# Designing a minibinder for a Bradyrhizobium acetyltransferase

The target is a putative acetyltransferase, or possibly one domain of it, from an unclassified Bradyrhizobium.

Target sequence: MQLPIRIALDNPLDPQVRQMIAESDEYYAALYPAESNHLFDPVSLCAPNISFYAARRGNALIGFGAVVAIGGYGEIKRMFVDPKARGEGVGRQLLEEIERRAMVLGLPVLRLETGVRQPEAISLYRKHGFQEIAPFGNYKSDPLSIFMEKKLPMQLAN

Starting binder sequence: SEREREREREIMLENREHLLIQLKLHEDNEEAKELKKEIEKDSKEMLETGSIEAFKEFAKKAKEFNKKAMKLYEEKMKKLQ

Backbone model:
């Protein structure tokens, strides 16, 4: 019997979380050159405009993701699912929670950058209504990067 | 509806938790300790009663709490440079 996936705000400085962030850094470093990686370190993830979520089964950390509130939009950052937990809906549940958080924060749009070598992530975002856009913010065009956005409904509870 | 009220309560409880997590970066900072005490004090009625009025009152203060947390974070990042 498998424990349910629980998505909740978590501390990026927790030792278990720091370890998996480091593992994700190694994973992305093996896939993309440094100039194409746009990684946030654990201290930067503690910024007050960032909401960091962990996915767990019981005490086992199996993924994480964050939303960064920027003037006019939210940016999804640090999406990662433990390879051993892939195909179990972890990424979908993280994205759904991030979208809910973005609406709570009153963000009208979510944006993201993802690599072309992340086909499961690209498929997930498209299924959830994200569409490709030009680079945003300080991002530059990169053949290894895809930029996407989703407009969010207005938050009713202020 | 009762579901909508329950969702609003969960939202504000999550916002409170988010603020408290941010302050863990500053656990030895006196200003952060005072901010934590202020958040705990001003959210007390929200936690004890669960009333929508208490949640709305906390929501009004959350913007100021976030501003104070941002100032602490910015000060911390300057020290790490």
């Amino acid at each position: 019997m498998q424990l349910p996936i629980r998505i909740a705000l978590d501390n990026p400085l927790d030792p278990q979380v720091r370890q998996m962030i480091a593992e994700s850094d190694e994973y992305y470093a093996a896939l993309y050159p440094a100039e194409s990686n746009h990684l946030f370190d654990p201290v930067s993830l503690c910024a007050p405009n960032i909401s960091f979520y962990a996915a767990r089964r019981g005490n086992a950390l199996i993924g994480f993701g964050a939303v960064v509130a920027i003037g006019g939009y939210g940016e999804i950052k640090r999406m990662f699912v433990d390879p051993k937990a892939r195909g179990e809906g972890v990424g979908r549940q993280l994205l759904e929670e991030i979208e809910r958080r973005a609406m709570v924060l009153g963000l009208p749009v979510l944006r993201l950058e993802t690599g072309v070598r992340q086909p499961e992530a690209i498929s997930l975002y498209r299924k959830h209504g994200f569409q490709e856009i030009a680079p945003f913010g300080n991002y530059k065009s990169d053949p290894l990067s895809i930029f996407m956005e989703k407009k969010l409904p207005m938050q009713l509870a202020n | 509806s009762e579901r909508e009220r329950e969702r609003e309560r969960e939202i504000m409880l999550e916002n409170r938790e988010h603020l408290l997590i941010q302050l863990k970066l500053h656990e030895d900072n006196e200003e952060a300790k005072e901010l934590k005490k202020e958040i705990e004090k001003d959210s007390k009625e929200m936690l004890e009663t669960g009333s929508i009025e208490a949640f709305k009152e906390f929501a009004k203060k959350a913007k100021e709490f976030n501003k104070k947390a941002m100032k602490l974070y910015e000060e911390k990042m300057k020290k790490l440079q």

Every structure and outcome here comes from computation, with no affinity measured.

## Y73F

What does Y73F, in the binder's third helix, do?

Prediction: The effect is positive, and this mutant becomes the incumbent. Both rings lie against target C46, A47 and P48, so this largely nonpolar patch may have no use for the hydroxyl. Elsewhere, binder E17 replaces E14 against target L9, and binder L25 eases away from target C46.

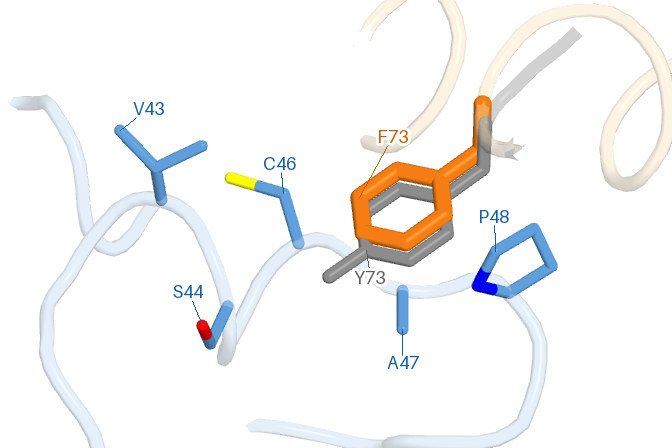
Y73F beside target C46, A47 and P48, with the old side chain gray, the new one orange and target residues blue. In every panel, a dashed line is a polar contact in that particular model; the text counts only contacts that most of the models share.

## I11V and L25K

How do I11V and L25K, both in the first helix, fare together?

Prediction: Affinity falls sharply, and no reliable complex is modelled. In the incumbent, I11 rests against target V104, while L25 grazes target L13 and C46. Valine shortens one hydrophobic contact and lysine brings charge to the other; either could be responsible.

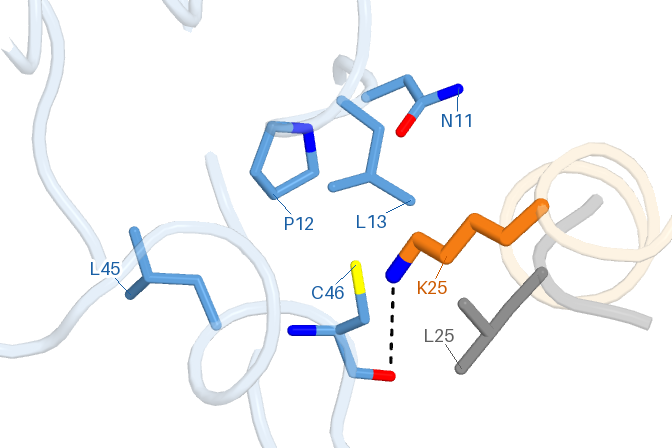
L25K near target N11, L13 and C46.

## E14A and N66F

What if E14A in the first helix accompanies N66F in the third?

Prediction: The pair is very harmful, leaving the binder's placement uncertain. Binder E14 hydrogen-bonds to target Y53 and forms salt bridges with target R100 and R101, none of which alanine can do. Binder N66 only brushes target P48, and the effect of a bulky ring there cannot be separated out.

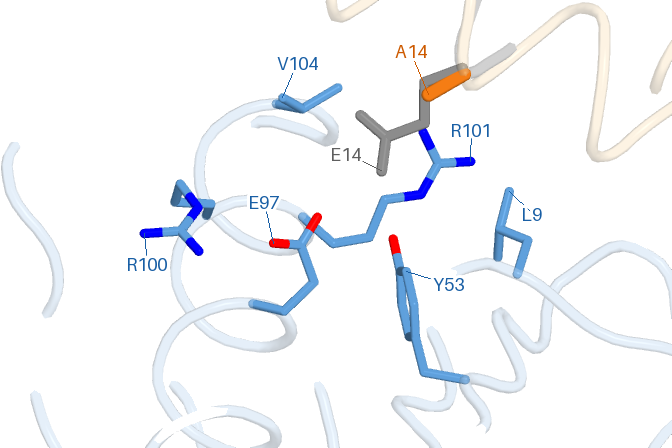
E14A with target Y53, R100 and R101.

## F73A and L80D

How does the third helix take F73A with L80D?

Prediction: This mutant badly underperforms in silico and has no dependable docking. Alanine removes the ring covering target C46, A47 and P48, while aspartate puts a charge where L80 skims target V43. Both changes plausibly cost nonpolar contact.

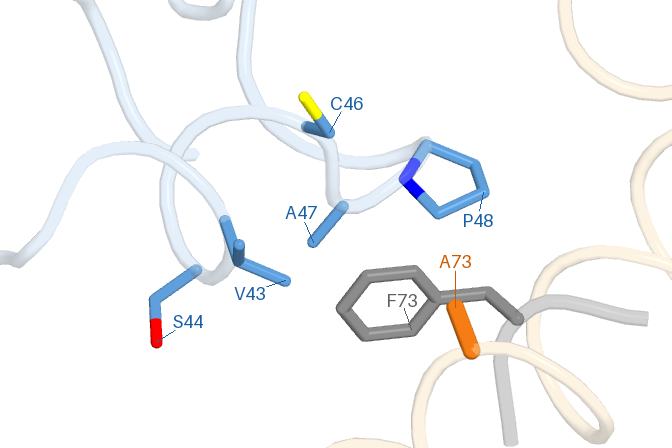
F73A by target C46, A47 and P48, with the mutant laid onto the earlier design's pose.

## E14K

What follows from reversing a charge with E14K?

Prediction: Binding is greatly diminished, and no trustworthy arrangement emerges. Binder E14 sits near target E97, a like charge, so lysine might seem attractive. But it would also face target R100 and R101, and the result suggests that pairing with these arginines matters more.

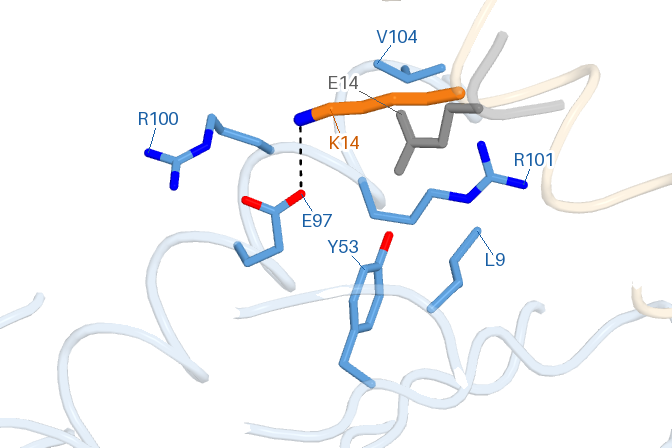
E14K among target Y53, E97, R100 and R101.

## N15Y and H18E

What do N15Y and H18E do to the first helix's fit?

Prediction: The effect is strongly negative, with no convincing complex. Binder N15 hydrogen-bonds to target R101. Binder H18 nestles among target L9, P48 and S51 and hydrogen-bonds to the backbone of target I50. Tyrosine may be too bulky, or glutamate a poor substitute for the histidine ring.

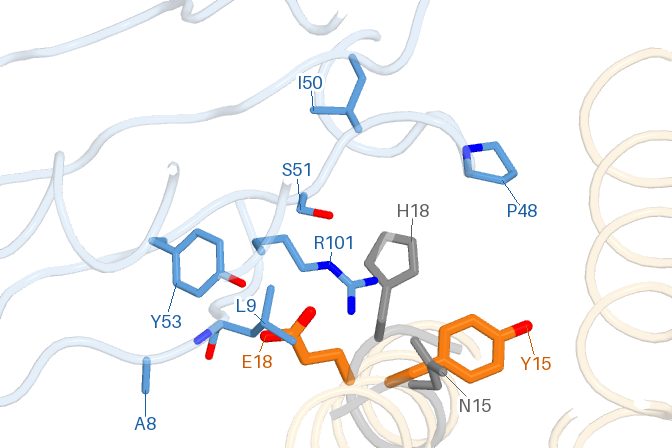
H18E and N15Y near target P48, I50, S51 and R101, with the mutant laid onto the earlier design's pose.

## Q22E

Does the small step of Q22E, in the first helix, matter?

Prediction: Affinity falls steeply. Both side chains touch target P48, and binder L25 even gains contact with target C46, so the contacts do not explain the drop. One possibility is the cost of shielding a charge from water against a nonpolar proline.

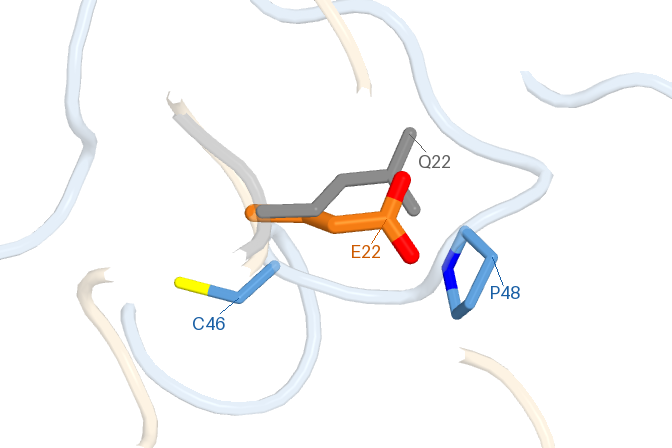
Q22E next to target C46 and P48.

## L25N

What happens with L25N alone?

Prediction: The change is harmful. Leucine lightly touches target L13 and C46, whereas asparagine lies against L13 and hydrogen-bonds to target N11. An added hydrogen bond need not be a gain: it may fail to repay the loss of hydrophobic surface and of the amide's bonds to water.

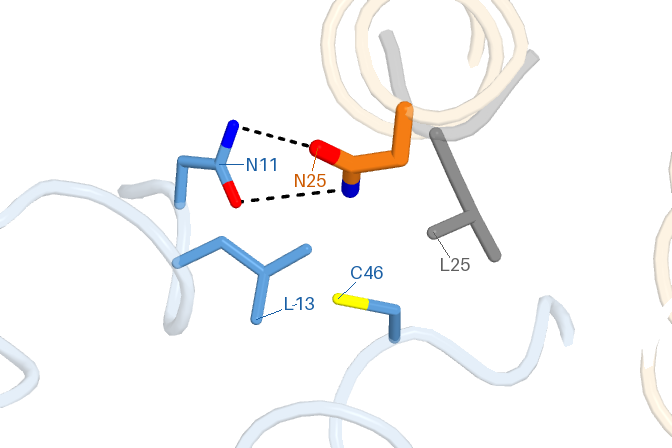
L25N with target N11, L13 and C46.

## Q22V and A69L

What comes of combining Q22V in the first helix with A69L in the third?

Prediction: The pair boosts binding and becomes the incumbent, retaining Y73F. Valine keeps glutamine's contact with target P48, and leucine settles against the same proline, which alanine hardly reaches. Binder I11, E14 and L25 also gain contact with target R100, L9 and C46, respectively. A more hydrophobic enclosure for P48 is a likely reason, though neither change can claim the credit alone.

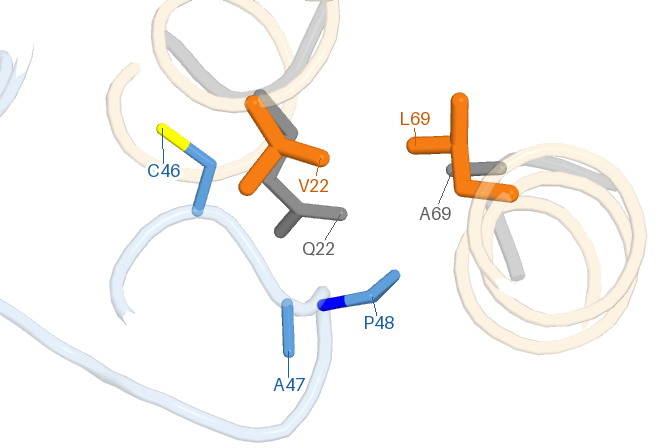
Q22V and A69L around target P48.

## E14A and L69M

How does E14A fare alongside L69M?

Prediction: Affinity drops a long way, and the binding mode is unresolved. Methionine could in principle replace leucine against target P48, but alanine cannot keep the polar bonds to target Y53, R100 and R101. Given E14K, position 14 is the likelier culprit.

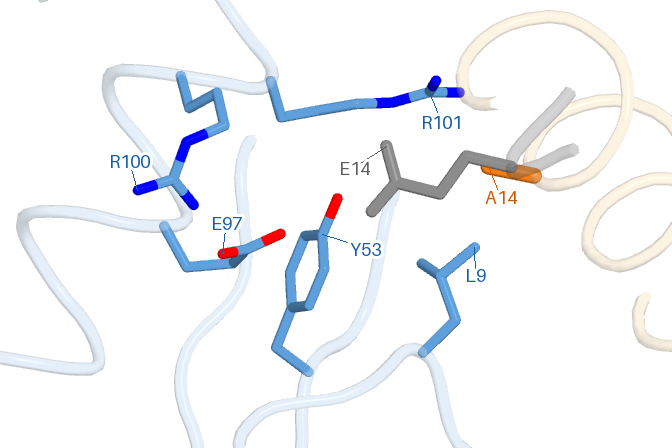
E14A facing target Y53, R100 and R101.

## F73D

What is the effect of F73D?

Prediction: It is severely harmful, and the binder finds no reliable position. In the incumbent, F73 spans target S44, C46, A47 and P48. Short, charged aspartate probably cannot cover this surface, which offers it no positive partner.

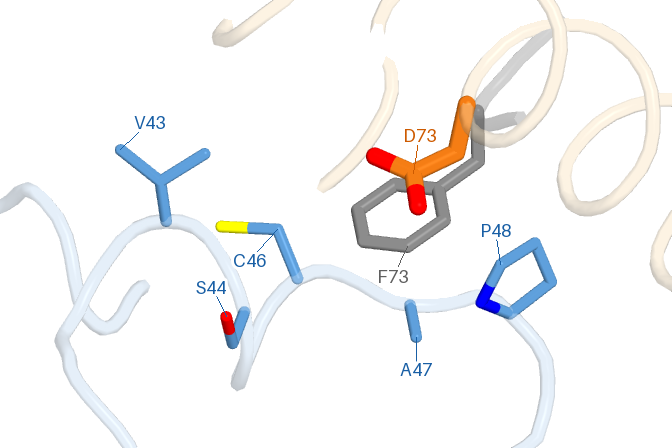
F73D by target S44, C46, A47 and P48, with the mutant laid onto the earlier design's pose.

## I11R and H18E

What if H18E is paired with I11R?

Prediction: The mutant underperforms heavily in silico, without a credible docking. Binder I11 now leans on target R100, where arginine would bring like charges together. Glutamate again removes the histidine that fits against target P48, I50 and S51. Both H18E mutants fare poorly, but each carries another suspect change.

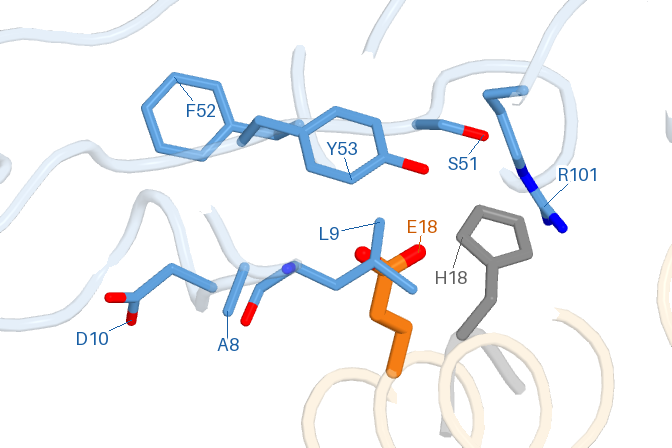
H18E near target L9, S51 and Y53, with the mutant laid onto the earlier design's pose.

## N15D

What does adding a charge with N15D do?

Prediction: The change is harmless but brings no clear gain, so the incumbent stays. The hydrogen bond to target R101 becomes a salt bridge. Meanwhile, binder N66 loses its contact with target P48, including a backbone hydrogen bond. These shifts may cancel, or R101 may be equally content with either partner.

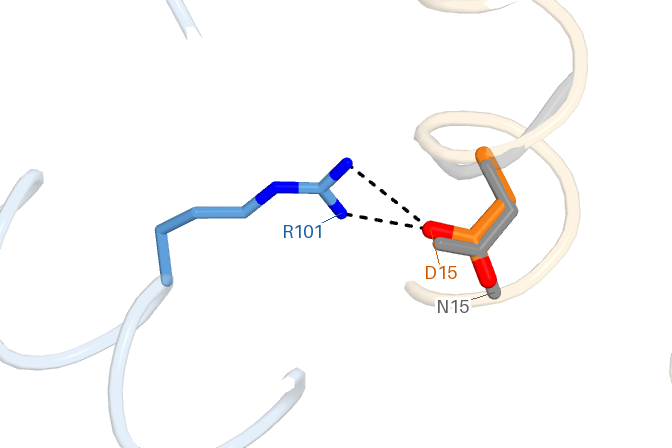
N15D beside target R101.

## I21K and L69F

How do I21K in the first helix and L69F in the third combine?

Prediction: Binding is much diminished. Isoleucine lies along target L9, D10 and N11, but lysine keeps only L9. Phenylalanine still meets target P48. Binder H26 gains a hydrogen bond to the backbone of target C46, while binder E14 loses its bond to target Y53. This suggests a shifted first helix, which either change could cause.

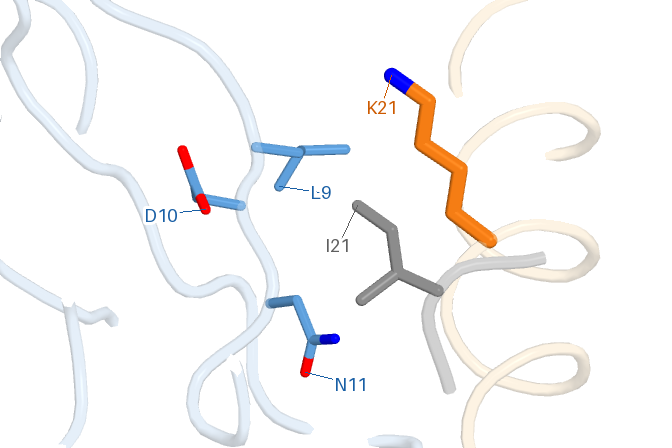
I21K alongside target L9, D10 and N11.

## M77A

What does trimming the third helix with M77A do?

Prediction: The effect is markedly negative. Methionine only skims target V43 and S44, and alanine makes no lasting contact. Binder I11 also loses target R100, and binder N66 loses target P48. So light a contact hardly explains so large a drop, though methionine may help seat the helix.

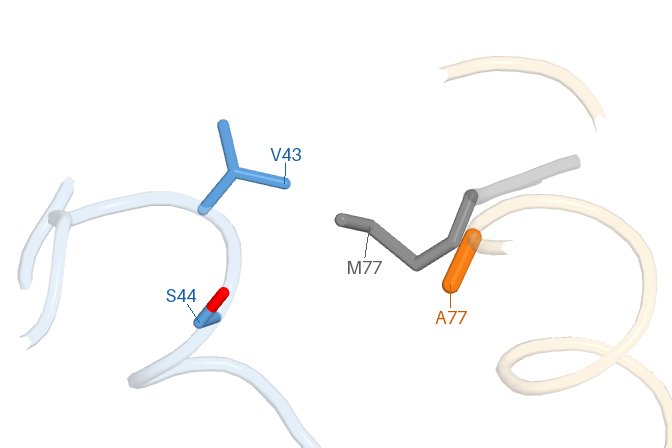
M77A near target V43 and S44.

## M70T and F73W

What about M70T with F73W, a turn apart on the third helix?

Prediction: Affinity falls. Methionine covers target P48 and N49, whereas threonine just reaches P48. Tryptophan meets the same target residues as phenylalanine, and binder I11 and N66 again lose their contacts. Threonine's shorter reach may be the cost, though the larger ring could also contribute.

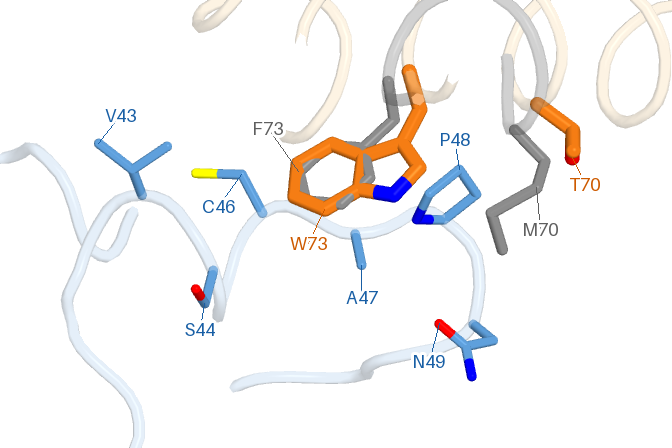
F73W and M70T along target C46, A47, P48 and N49.

## R7H and R16L

What do R7H and R16L, early in the first helix, do?

Prediction: The mutant outperforms in silico and becomes the incumbent. Binder R7 forms a salt bridge with target E97 but sits near target R100; histidine engages neither. Position 16 has no persistent target contact before or after. Binder I11 loses target R100, and binder N66 loses its hydrogen bond to target P48. The contacts do not account for the gain, although less positive charge near the target's arginines may help.

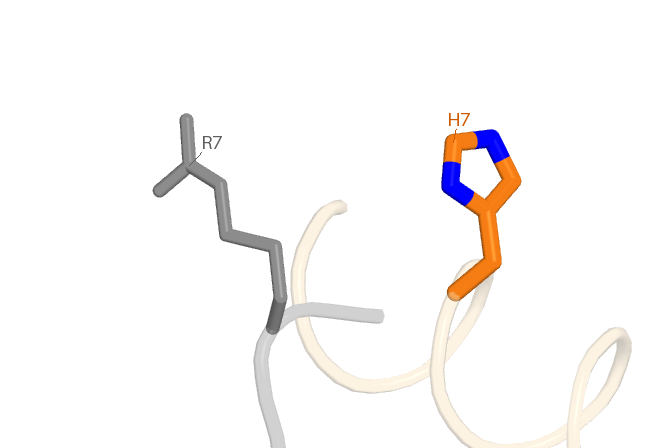
R7H, with the old binder laid onto the new pose and no target residue close enough to draw.

## E14M and L25M

What happens when E14M and L25M introduce methionines?

Prediction: The pair greatly diminishes binding. M14 touches target R101 and V104 but gives up glutamate's salt bridges and its hydrogen bond to target Y53. M25 keeps target C46 and loses V43. Binder H18 gains contact with target L9 and R101, while binder I21 loses target N11. Hydrophobic contact probably cannot replace the polar bonds at position 14, though L25M may share the blame.

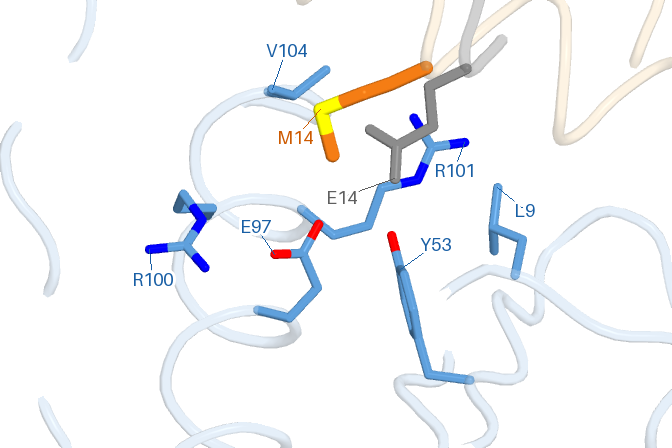
E14M amid target Y53, R100, R101 and V104.

## What this target wants

The best design carries R7H, R16L, Q22V, A69L and Y73F. It far outperforms the start in silico, and its interface is modelled with confidence.

Final binder sequence: SEREREHEREIMLENLEHLLIVLKLHEDNEEAKELKKEIEKDSKEMLETGSIEAFKEFAKKAKEFNKKLMKLFEEKMKKLQ

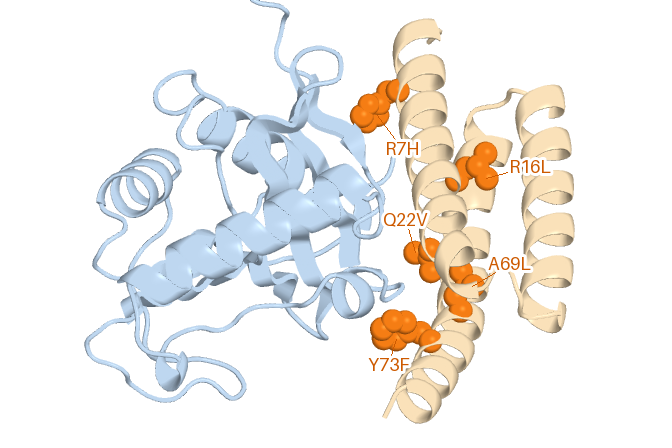
The final complex, with the target pale blue, the binder pale orange and side chains that differ from the start as orange spheres.

The predictions favor a mostly hydrophobic cover for the target's loop around P48, supplied by binder V22, L69, M70 and F73. Phenylalanine is the best residue tried at 73, and acidic residues at 22 or 73 are best avoided. Beside this cover, the predictions prefer leucine at 25 and methionine at 77, both reaching target V43.

They also favor glutamate at binder position 14, bonded to target Y53, R100 and R101; every mutant lacking it does far worse. Binder position 15 accepts asparagine or aspartate as a partner for R101.

Binder H18, bonded to the backbone of target I50, looks worth keeping, as do I11 against target V104 and I21 along target L9 to N11, although these are tested only in pairs. Finally, the predictions discourage adding positive charge facing the target's arginines, or giving up hydrophobic contact merely to gain a hydrogen bond.